# Redesigning a nanobody against an Opitutaceae metallopeptidase family protein

The target is a metallopeptidase family protein from Opitutaceae.

Target sequence: MTLNDLRKIAAAEISATIAELSPPLRPHAERIPVLCHDHPSPEILGAEFEPDILGLFVGPAHGDSIGDEVGPPTQILLFLSNLWDYAEHDRETFLDEVHITYLHELGHYFGWDEDDLAERDLD

Starting nanobody, numbered sequentially along the chain: QVQLVETGGGLVQAGGSLRLSCAASGNTSSIYQMGWYRQAPGKQRELVAAIIIGRGTKYADSVQGRFTISRDNAKNAVYLQMNSLTPEDTAVYFCNARAWISPQASRPEKYWGQGTQVTVSS

Computed backbone of the complex, before any changes:
Amino acid sequence: MTLNDLRKIAAAEISATIAELSPPLRPHAERIPVLCHDHPSPEILGAEFEPDILGLFVGPAHGDSIGDEVGPPTQILLFLSNLWDYAEHDRETFLDEVHITYLHELGHYFGWDEDDLAERDLD
Amino acid sequence: QVQLVETGGGLVQAGGSLRLSCAASGNTSSIYQMGWYRQAPGKQRELVAAIIIGRGTKYADSVQGRFTISRDNAKNAVYLQMNSLTPEDTAVYFCNARAWISPQASRPEKYWGQGTQVTVSS
């Protein structure tokens, strides 16, 4: 599998994952760019993250307009070579991990905790 | 942490059946996948079957139609029913779980059981 192959199948999986979201959530997810990188850059990692992270949520969360007017725009990053290695180079496992990692990062946008479940209708 | 305990391995004749069980304990609330891998002598560990929350089950081609994975939703336990066994199914079978250690984690953890031997004689 080349990196371009991984990008194509990951993009398709992300699109399918978004399409499966409930109607209250789907429009929010559709507006958040998903950027697929090979590996996290040193700028992304800084001193805070390990080089083998699978994904990252950056920018303002849902409802975080006050005090968060600077910095990067809301986006989800996926690190395809790390995901591929995590999946032990198995295509089906890679797609499952793309799905799971994307939803995990999207959860940060929605303030992923039990208190938000009733408002976001996440199934 | 998560601890996994497998049971149900053993010796069986070709054509026979076994049922493997795996119970998870510890910090189990964030487990999103449980499943079974196997490793035969001299071979790489391979996926046999898995249940992924929100996506369903998957099976290796070599076991499709013969093996069935199921989950006890209340107990964080997973079972592998193995039918029509052949000597090629002989391996150590490992329970596996994948879980987020916290909501803020950027990489899920993989947990492994100690393995249970399945031996299929001709």
């Amino acid at each position: 599998m080349t990196l371009n192959d991984l990008r194509k199948i990951a993009a398709a999986e992300i699109s399918a994952t978004i399409a499966e979201l409930s109607p209250p959530l789907r429009p929010h997810a559709e507006r958040i760019p998903v950027l697929c990188h090979d590996h996290p850059s040193p700028e992304i990692l800084g001193a805070e993250f390990e080089p083998d992270i699978l994904g990252l949520f950056v920018g303002p969360a849902h409802g975080d307009s006050i005090g968060d007017e600077v910095g990067p725009p809301t986006q989800i990053l996926l690190f395809l070579s790390n995901l591929w290695d995590y999946a032990e180079h198995d295509r089906e496992t890679f797609l499952d991990e793309v799905h799971i990692t994307y939803l995990h990062e999207l959860g940060h946008y929605f303030g992923w905790d039990e208190d938000d479940l009733a408002e976001r209708d996440l199934d | 942490q998560v601890q996994l305990v497998e049971t149900g391995g053993g010796l069986v004749q070709a054509g026979g059946s076994l049922r493997l069980s795996c119970a998870a304990s510890g910090n189990t609330s964030s487990i999103y996948q449980m499943g079974w891998y196997r490793q035969a002598p001299g071979k790489q560990r391979e996926l046999v079957a898995a249940i992924i929350i929100g996506r369903g089950t998957k099976y290796a081609d070599s076991v499709q139609g013969r093996f069935t994975i199921s989950r006890d939703n209340a107990k964080n336990a997973v079972y592998l029913q193995m039918n029509s066994l052949t000597p090629e199914d002989t391996a150590v079978y490992f329970c596996n779980a994948r879980a987020w250690i916290s909501p803020q984690a950027s990489r899920p953890e993989k947990y492994w059981g100690q393995g249970t031997q399945v031996t299929v004689s001709s």

Every structure here, and every verdict on whether a substitution helps or harms binding, is computed rather than measured.

## Trial 1: S to A at position 106, P to V at 108, K to P at 110

These CDR3 substitutions are far inferior to the starting design by the score. Originally, the binder's S106 pairs backbones with target L54, P108 rests against target L54 and Y86, and K110 forms a salt bridge with target E88. The variant cannot be placed reliably, but losing the lysine's charge and moving a rigid proline could both unsettle the loop.

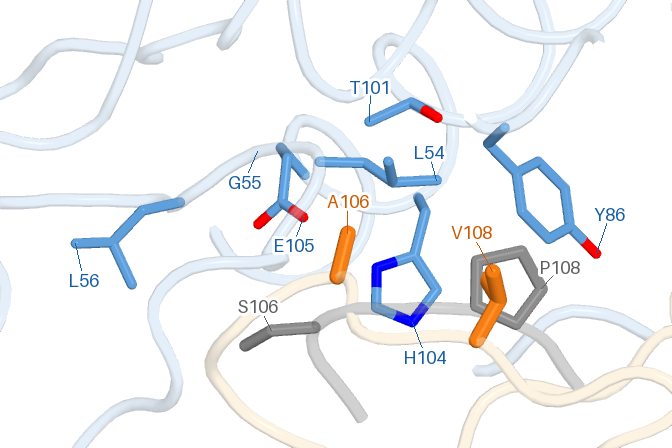
S to A at 106 and P to V at 108, with old side chains gray, new ones orange and target residues, including L54 and Y86, blue. Here and below, any dashes link polar atoms that lie close in one sampled model; the discussion ignores those that don't recur across predictions.

## Trial 2: Y to F at position 32, I to R at 52, S to K at 106

With one substitution in each CDR, the modelled interface deteriorates sharply. The binder's Y32 hydrogen-bonds to target E97, while I52 and S106 lie against target I100 and I53, respectively. Phenylalanine lacks the hydroxyl, and the other substitutions bring charges near hydrophobic surface. No dependable pose emerges to test either explanation.

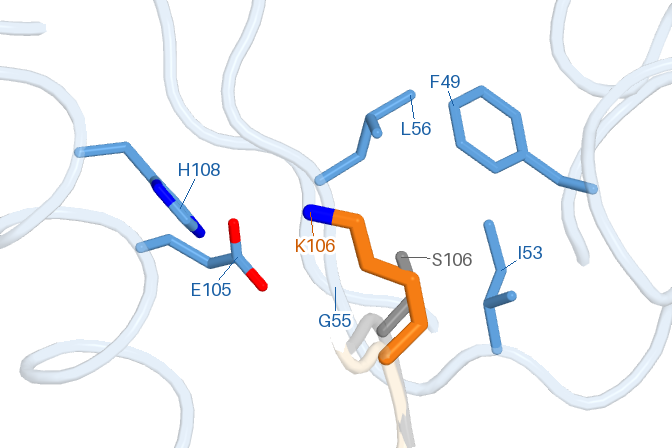
S to K at 106, with target F49, I53 and E105.

## Trial 3: W to P at position 100, R to Q at 107, E to H at 109

By the score, this CDR3 variant is far inferior. It gives up the binder's W100 ring, which covers target I100 and H104, and the R107 charge that pairs with target D52. Binder E109 only grazes target Y86, so the first two losses look likelier causes, although the new pose is uncertain.

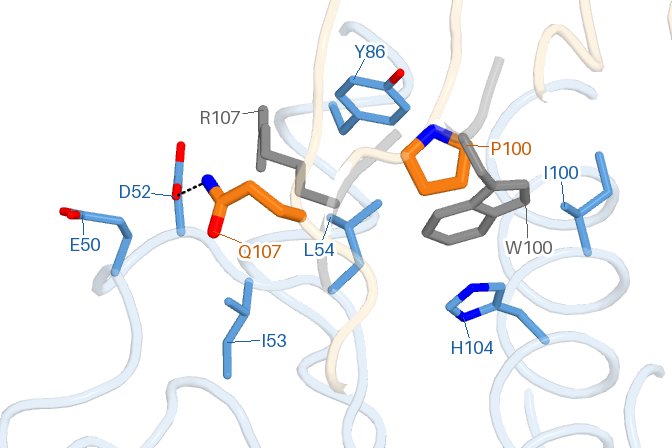
R to Q at 107 and W to P at 100, with target D52, I100 and H104.

## Trial 4: G to T at position 54, W to E at 100

The modelled interface improves greatly, and this design becomes the incumbent. In CDR2, glycine makes no lasting contact, whereas threonine hydrogen-bonds to target H99 and nestles against H99 and L103. Its hydroxyl and methyl seem suited to this partly polar patch. In CDR3, glutamate gives up tryptophan's packing and merely brushes target H104 and E114.

The pose also shifts. Binder I53 reaches target A118 and binder A105 meets target F49 and I53, while binder R55, K58 and A105 lose hydrogen bonds. Neither substitution can be credited alone.

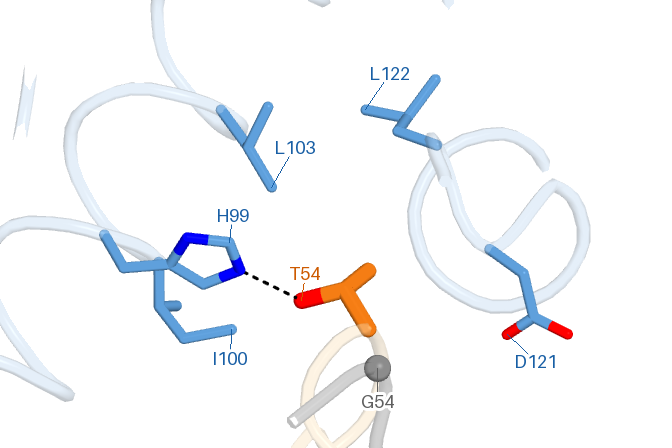
G to T at 54, with target H99, I100 and L103.

## Trial 5: S to N at position 30, Y to F at 32, R to K at 55

These conservative CDR1 and CDR2 changes prove far inferior by the score, with no reliable pose. In the incumbent, S30 hardly meets the target, Y32 hydrogen-bonds to target Y86 and E97, and R55 forms salt bridges with target E13 and D96. The missing hydroxyl and lysine's shorter reach are plausible costs.

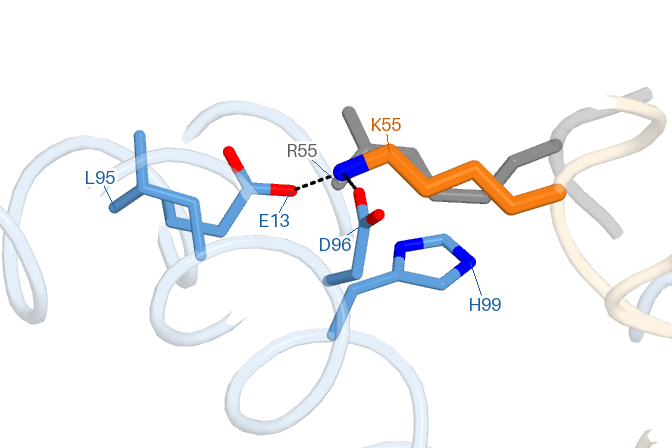
R to K at 55, with target E13, D96 and H99.

## Trial 6: T to V at position 54, S to D at 106

Here the modelled interface deteriorates severely. Valine mimics the shape of binder T54 but has no hydroxyl to offer target H99. Binder S106 hydrogen-bonds to target E105 in the incumbent, so aspartate would put two acids together. Repulsion is only an inference, since the variant's placement is unresolved.

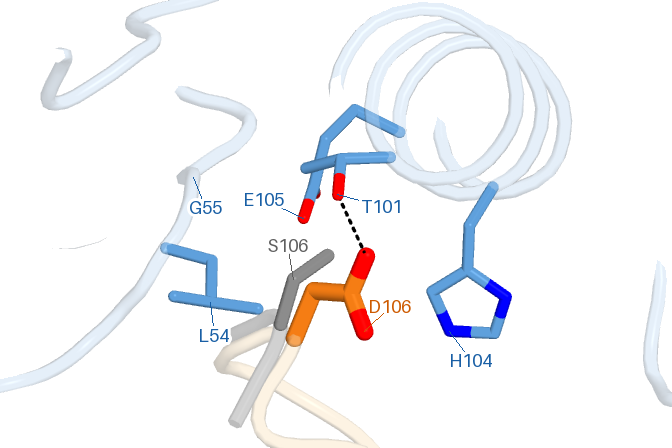
S to D at 106, with target L54, G55 and E105.

## Trial 7: S to T at position 29, P to M at 103, E to G at 109

The result is far inferior by the score and lacks a trustworthy pose. The incumbent's S29, in CDR1, hydrogen-bonds to target D115, while its P103 and E109, in CDR3, skim target H108 and Y86. These modest contacts do not explain so large a drop; a looser CDR3 might.

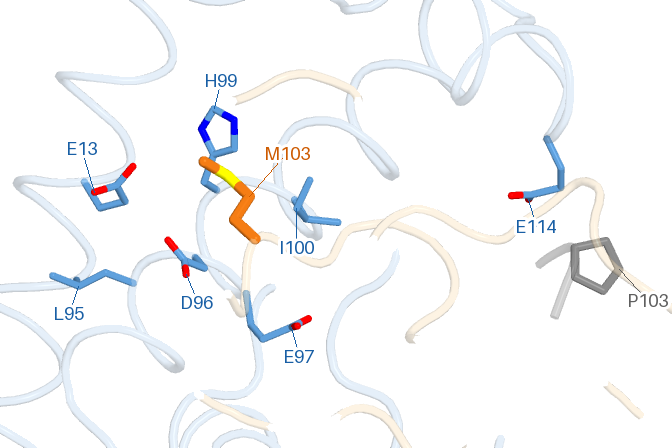
P to M at 103, with the variant overlaid on the earlier design's pose and target D96, H99 and I100 drawn.

## Trial 8: S to G at position 30, R to K at 98, P to G at 108

This combination is superior by the score, and all three substitutions carry forward. In CDR3, K98 keeps arginine's salt bridge to target E97 but not its packing against target Y86. Binder G108 only grazes target L54 and Y86, where proline sat snugly, and position 30 stays peripheral. The contacts do not explain the gain, though glycine may let the loops relax.

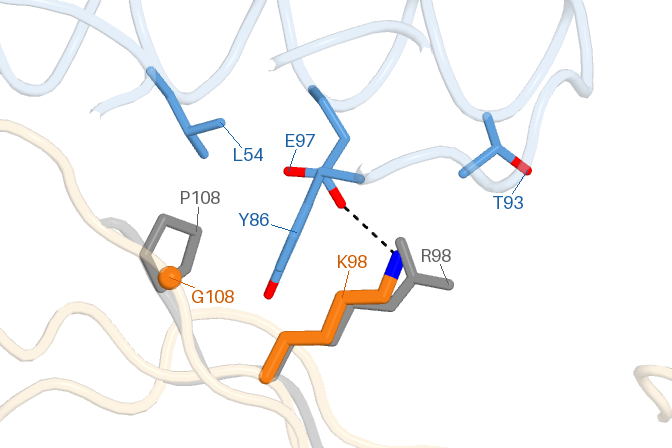
R to K at 98 and P to G at 108, with target L54, Y86 and E97.

## Trial 9: I to H at position 52, I to P at 53, K to R at 58

With these CDR2 substitutions, the modelled interface deteriorates greatly. Binder H52 moves its contact from target D96 to I100, and binder R58 adds a salt bridge to target D90 and a hydrogen bond to T93. However, proline abandons isoleucine's contacts with target I100, L117 and A118, and binder T54 loses target H99 and L103. Those losses apparently outweigh the added polar contacts.

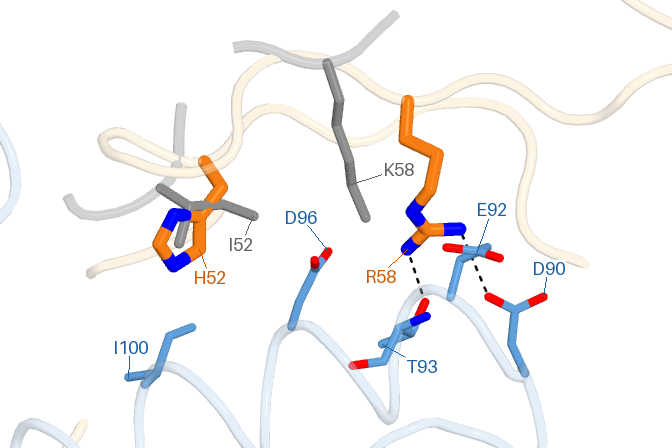
K to R at 58 and I to H at 52, with target D90, D96 and I100.

## Trial 10: I to L at position 53, T to R at 54

This pair is far inferior by the score. Leucine leaves isoleucine's hydrophobic patch and only brushes target D96 and D123. Arginine retains target H99 and gains a salt bridge to E20, but no longer meets L103. Binder Y32 also loses its hydrogen bond to target Y86. Again, a new charge pair seems poor compensation for lost packing.

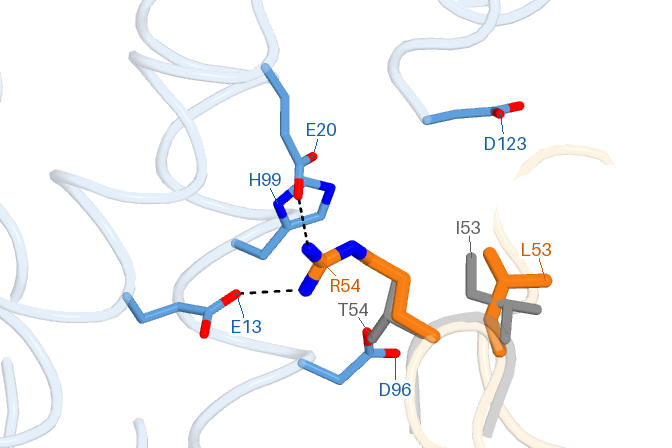
T to R at 54 and I to L at 53, with the old binder overlaid on the new pose and target E20, H99 and D123 drawn.

## Trial 11: I to V at position 53, R to K at 55

The modelled interface deteriorates. The shorter valine scarcely reaches target I100 and A118 and loses L117. Lysine preserves the salt bridges to target E13 and D96 but drops arginine's hydrogen bond to the target's L95 backbone. Either loss could be responsible.

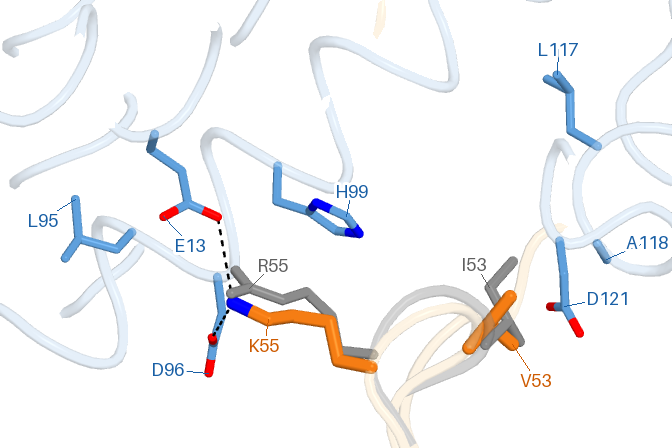
R to K at 55 and I to V at 53, with target E13, L95, D96 and A118.

## Trial 12: T to H at position 54, S to L at 106, R to G at 107

The score rates this variant far inferior, and its pose is uncertain. Bulkier residues replace the binder's T54 and S106, which hydrogen-bond to target H99 and E105. Glycine removes the side chain that lies along target E50, D52 and I53 and pairs with D52's charge. Any of these could hurt.

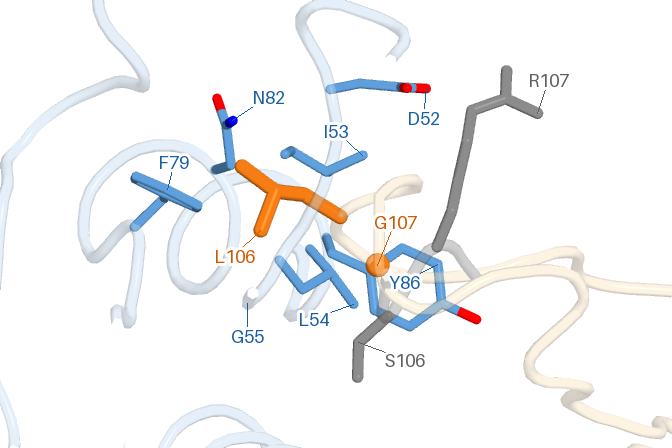
S to L at 106 and R to G at 107, with the variant overlaid on the earlier design's pose and target D52, L54 and Y86 drawn.

## Trial 13: P to A at position 103, S to L at 106, K to R at 110

The modelled interface deteriorates steeply. Binder A103 stays marginal, and R110 keeps lysine's contacts with target Y86 and E88. Binder L106 retains the backbone hydrogen bonds and leans on target L54, T101 and H104, but loses serine's side-chain bond to target E105. That hydroxyl may matter more than extra packing, though it is not tested alone.

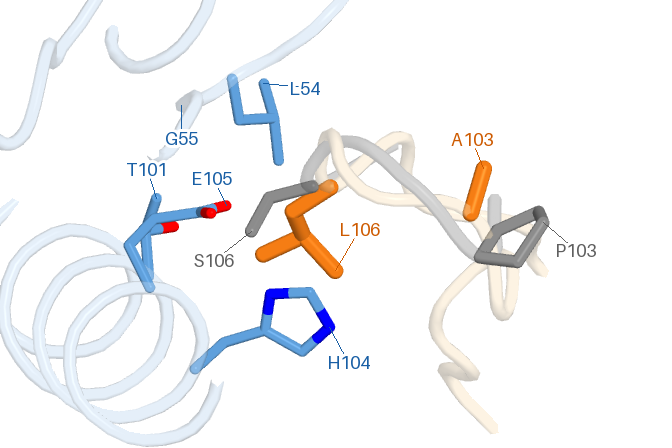
S to L at 106 and P to A at 103, with target L54, H104 and E105.

## Trial 14: I to T at position 53, E to F at 100

Superior by the score, this design becomes the incumbent. Binder F100 trades glutamate's contact with target E114 for packing against target I100 and H104, much like the original tryptophan. Binder T53 only skims target I100 and D121, giving up isoleucine's close fit. Restoring a ring and separating two acids plausibly helps, but the substitutions' effects cannot be separated.

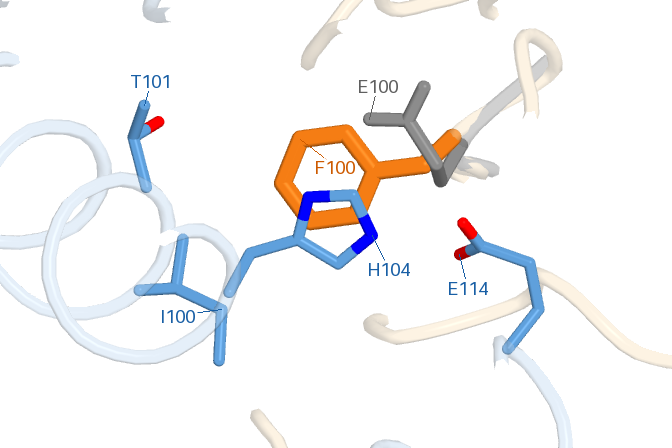
E to F at 100, with target I100, H104 and E114.

## Trial 15: I to A at position 52, S to R at 102, G to R at 108

The modelled interface deteriorates heavily, leaving no credible pose. Alanine trims the binder's I52, which rests against target D96. Binder S102 grazes target E114 and binder G108 grazes target L54 and Y86, so long arginines there may crowd the interface or reshape CDR3.

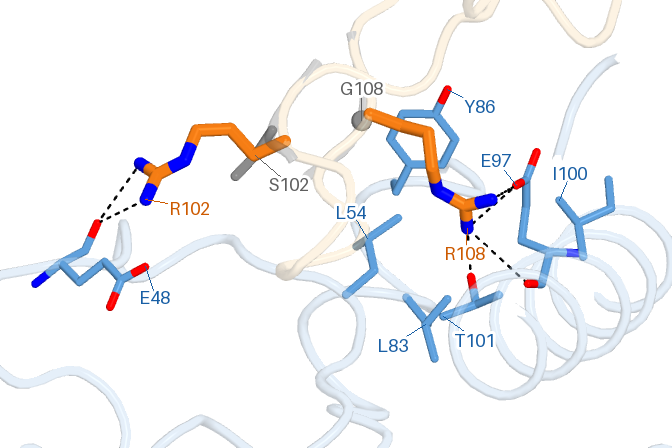
G to R at 108 and S to R at 102, with target L54, Y86 and E97.

## The final design

The best design comes from trial 14 and is far superior to the start by the score. It carries S to G at position 30, I to T at 53, G to T at 54, R to K at 98, W to F at 100 and P to G at 108.

Final sequence: QVQLVETGGGLVQAGGSLRLSCAASGNTSGIYQMGWYRQAPGKQRELVAAIITTRGTKYADSVQGRFTISRDNAKNAVYLQMNSLTPEDTAVYFCNAKAFISPQASRGEKYWGQGTQVTVSS

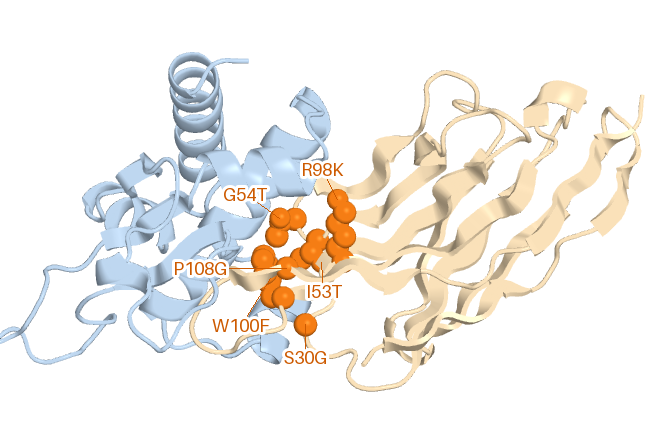
The whole complex, with the target pale blue, the binder pale orange and side chains that differ from the start as orange spheres.

## What this target wants

The predictions favor positive charges facing the target's acids: binder R55 against E13 and D96, K58 against D96, K98 against E97, R107 against D52 and K110 against E88. They also favor hydroxyls, with binder Y32 bonding to target Y86 and E97, T54 to target H99, and S106 to target H104 and E105. The backbone of S106 pairs with target L54 and G55 as well.

An aromatic ring at binder position 100 suits target I100 and H104, although glutamate is tolerated. Isoleucine stays at binder position 52, and every improved design keeps it.

Since substitutions always come in groups, the cautions are tentative. The predictions disfavor removing those hydroxyls, enlarging binder position 54 or 106, removing the charge at 107, or gaining salt bridges at the expense of CDR2's fit against target H99 and L103.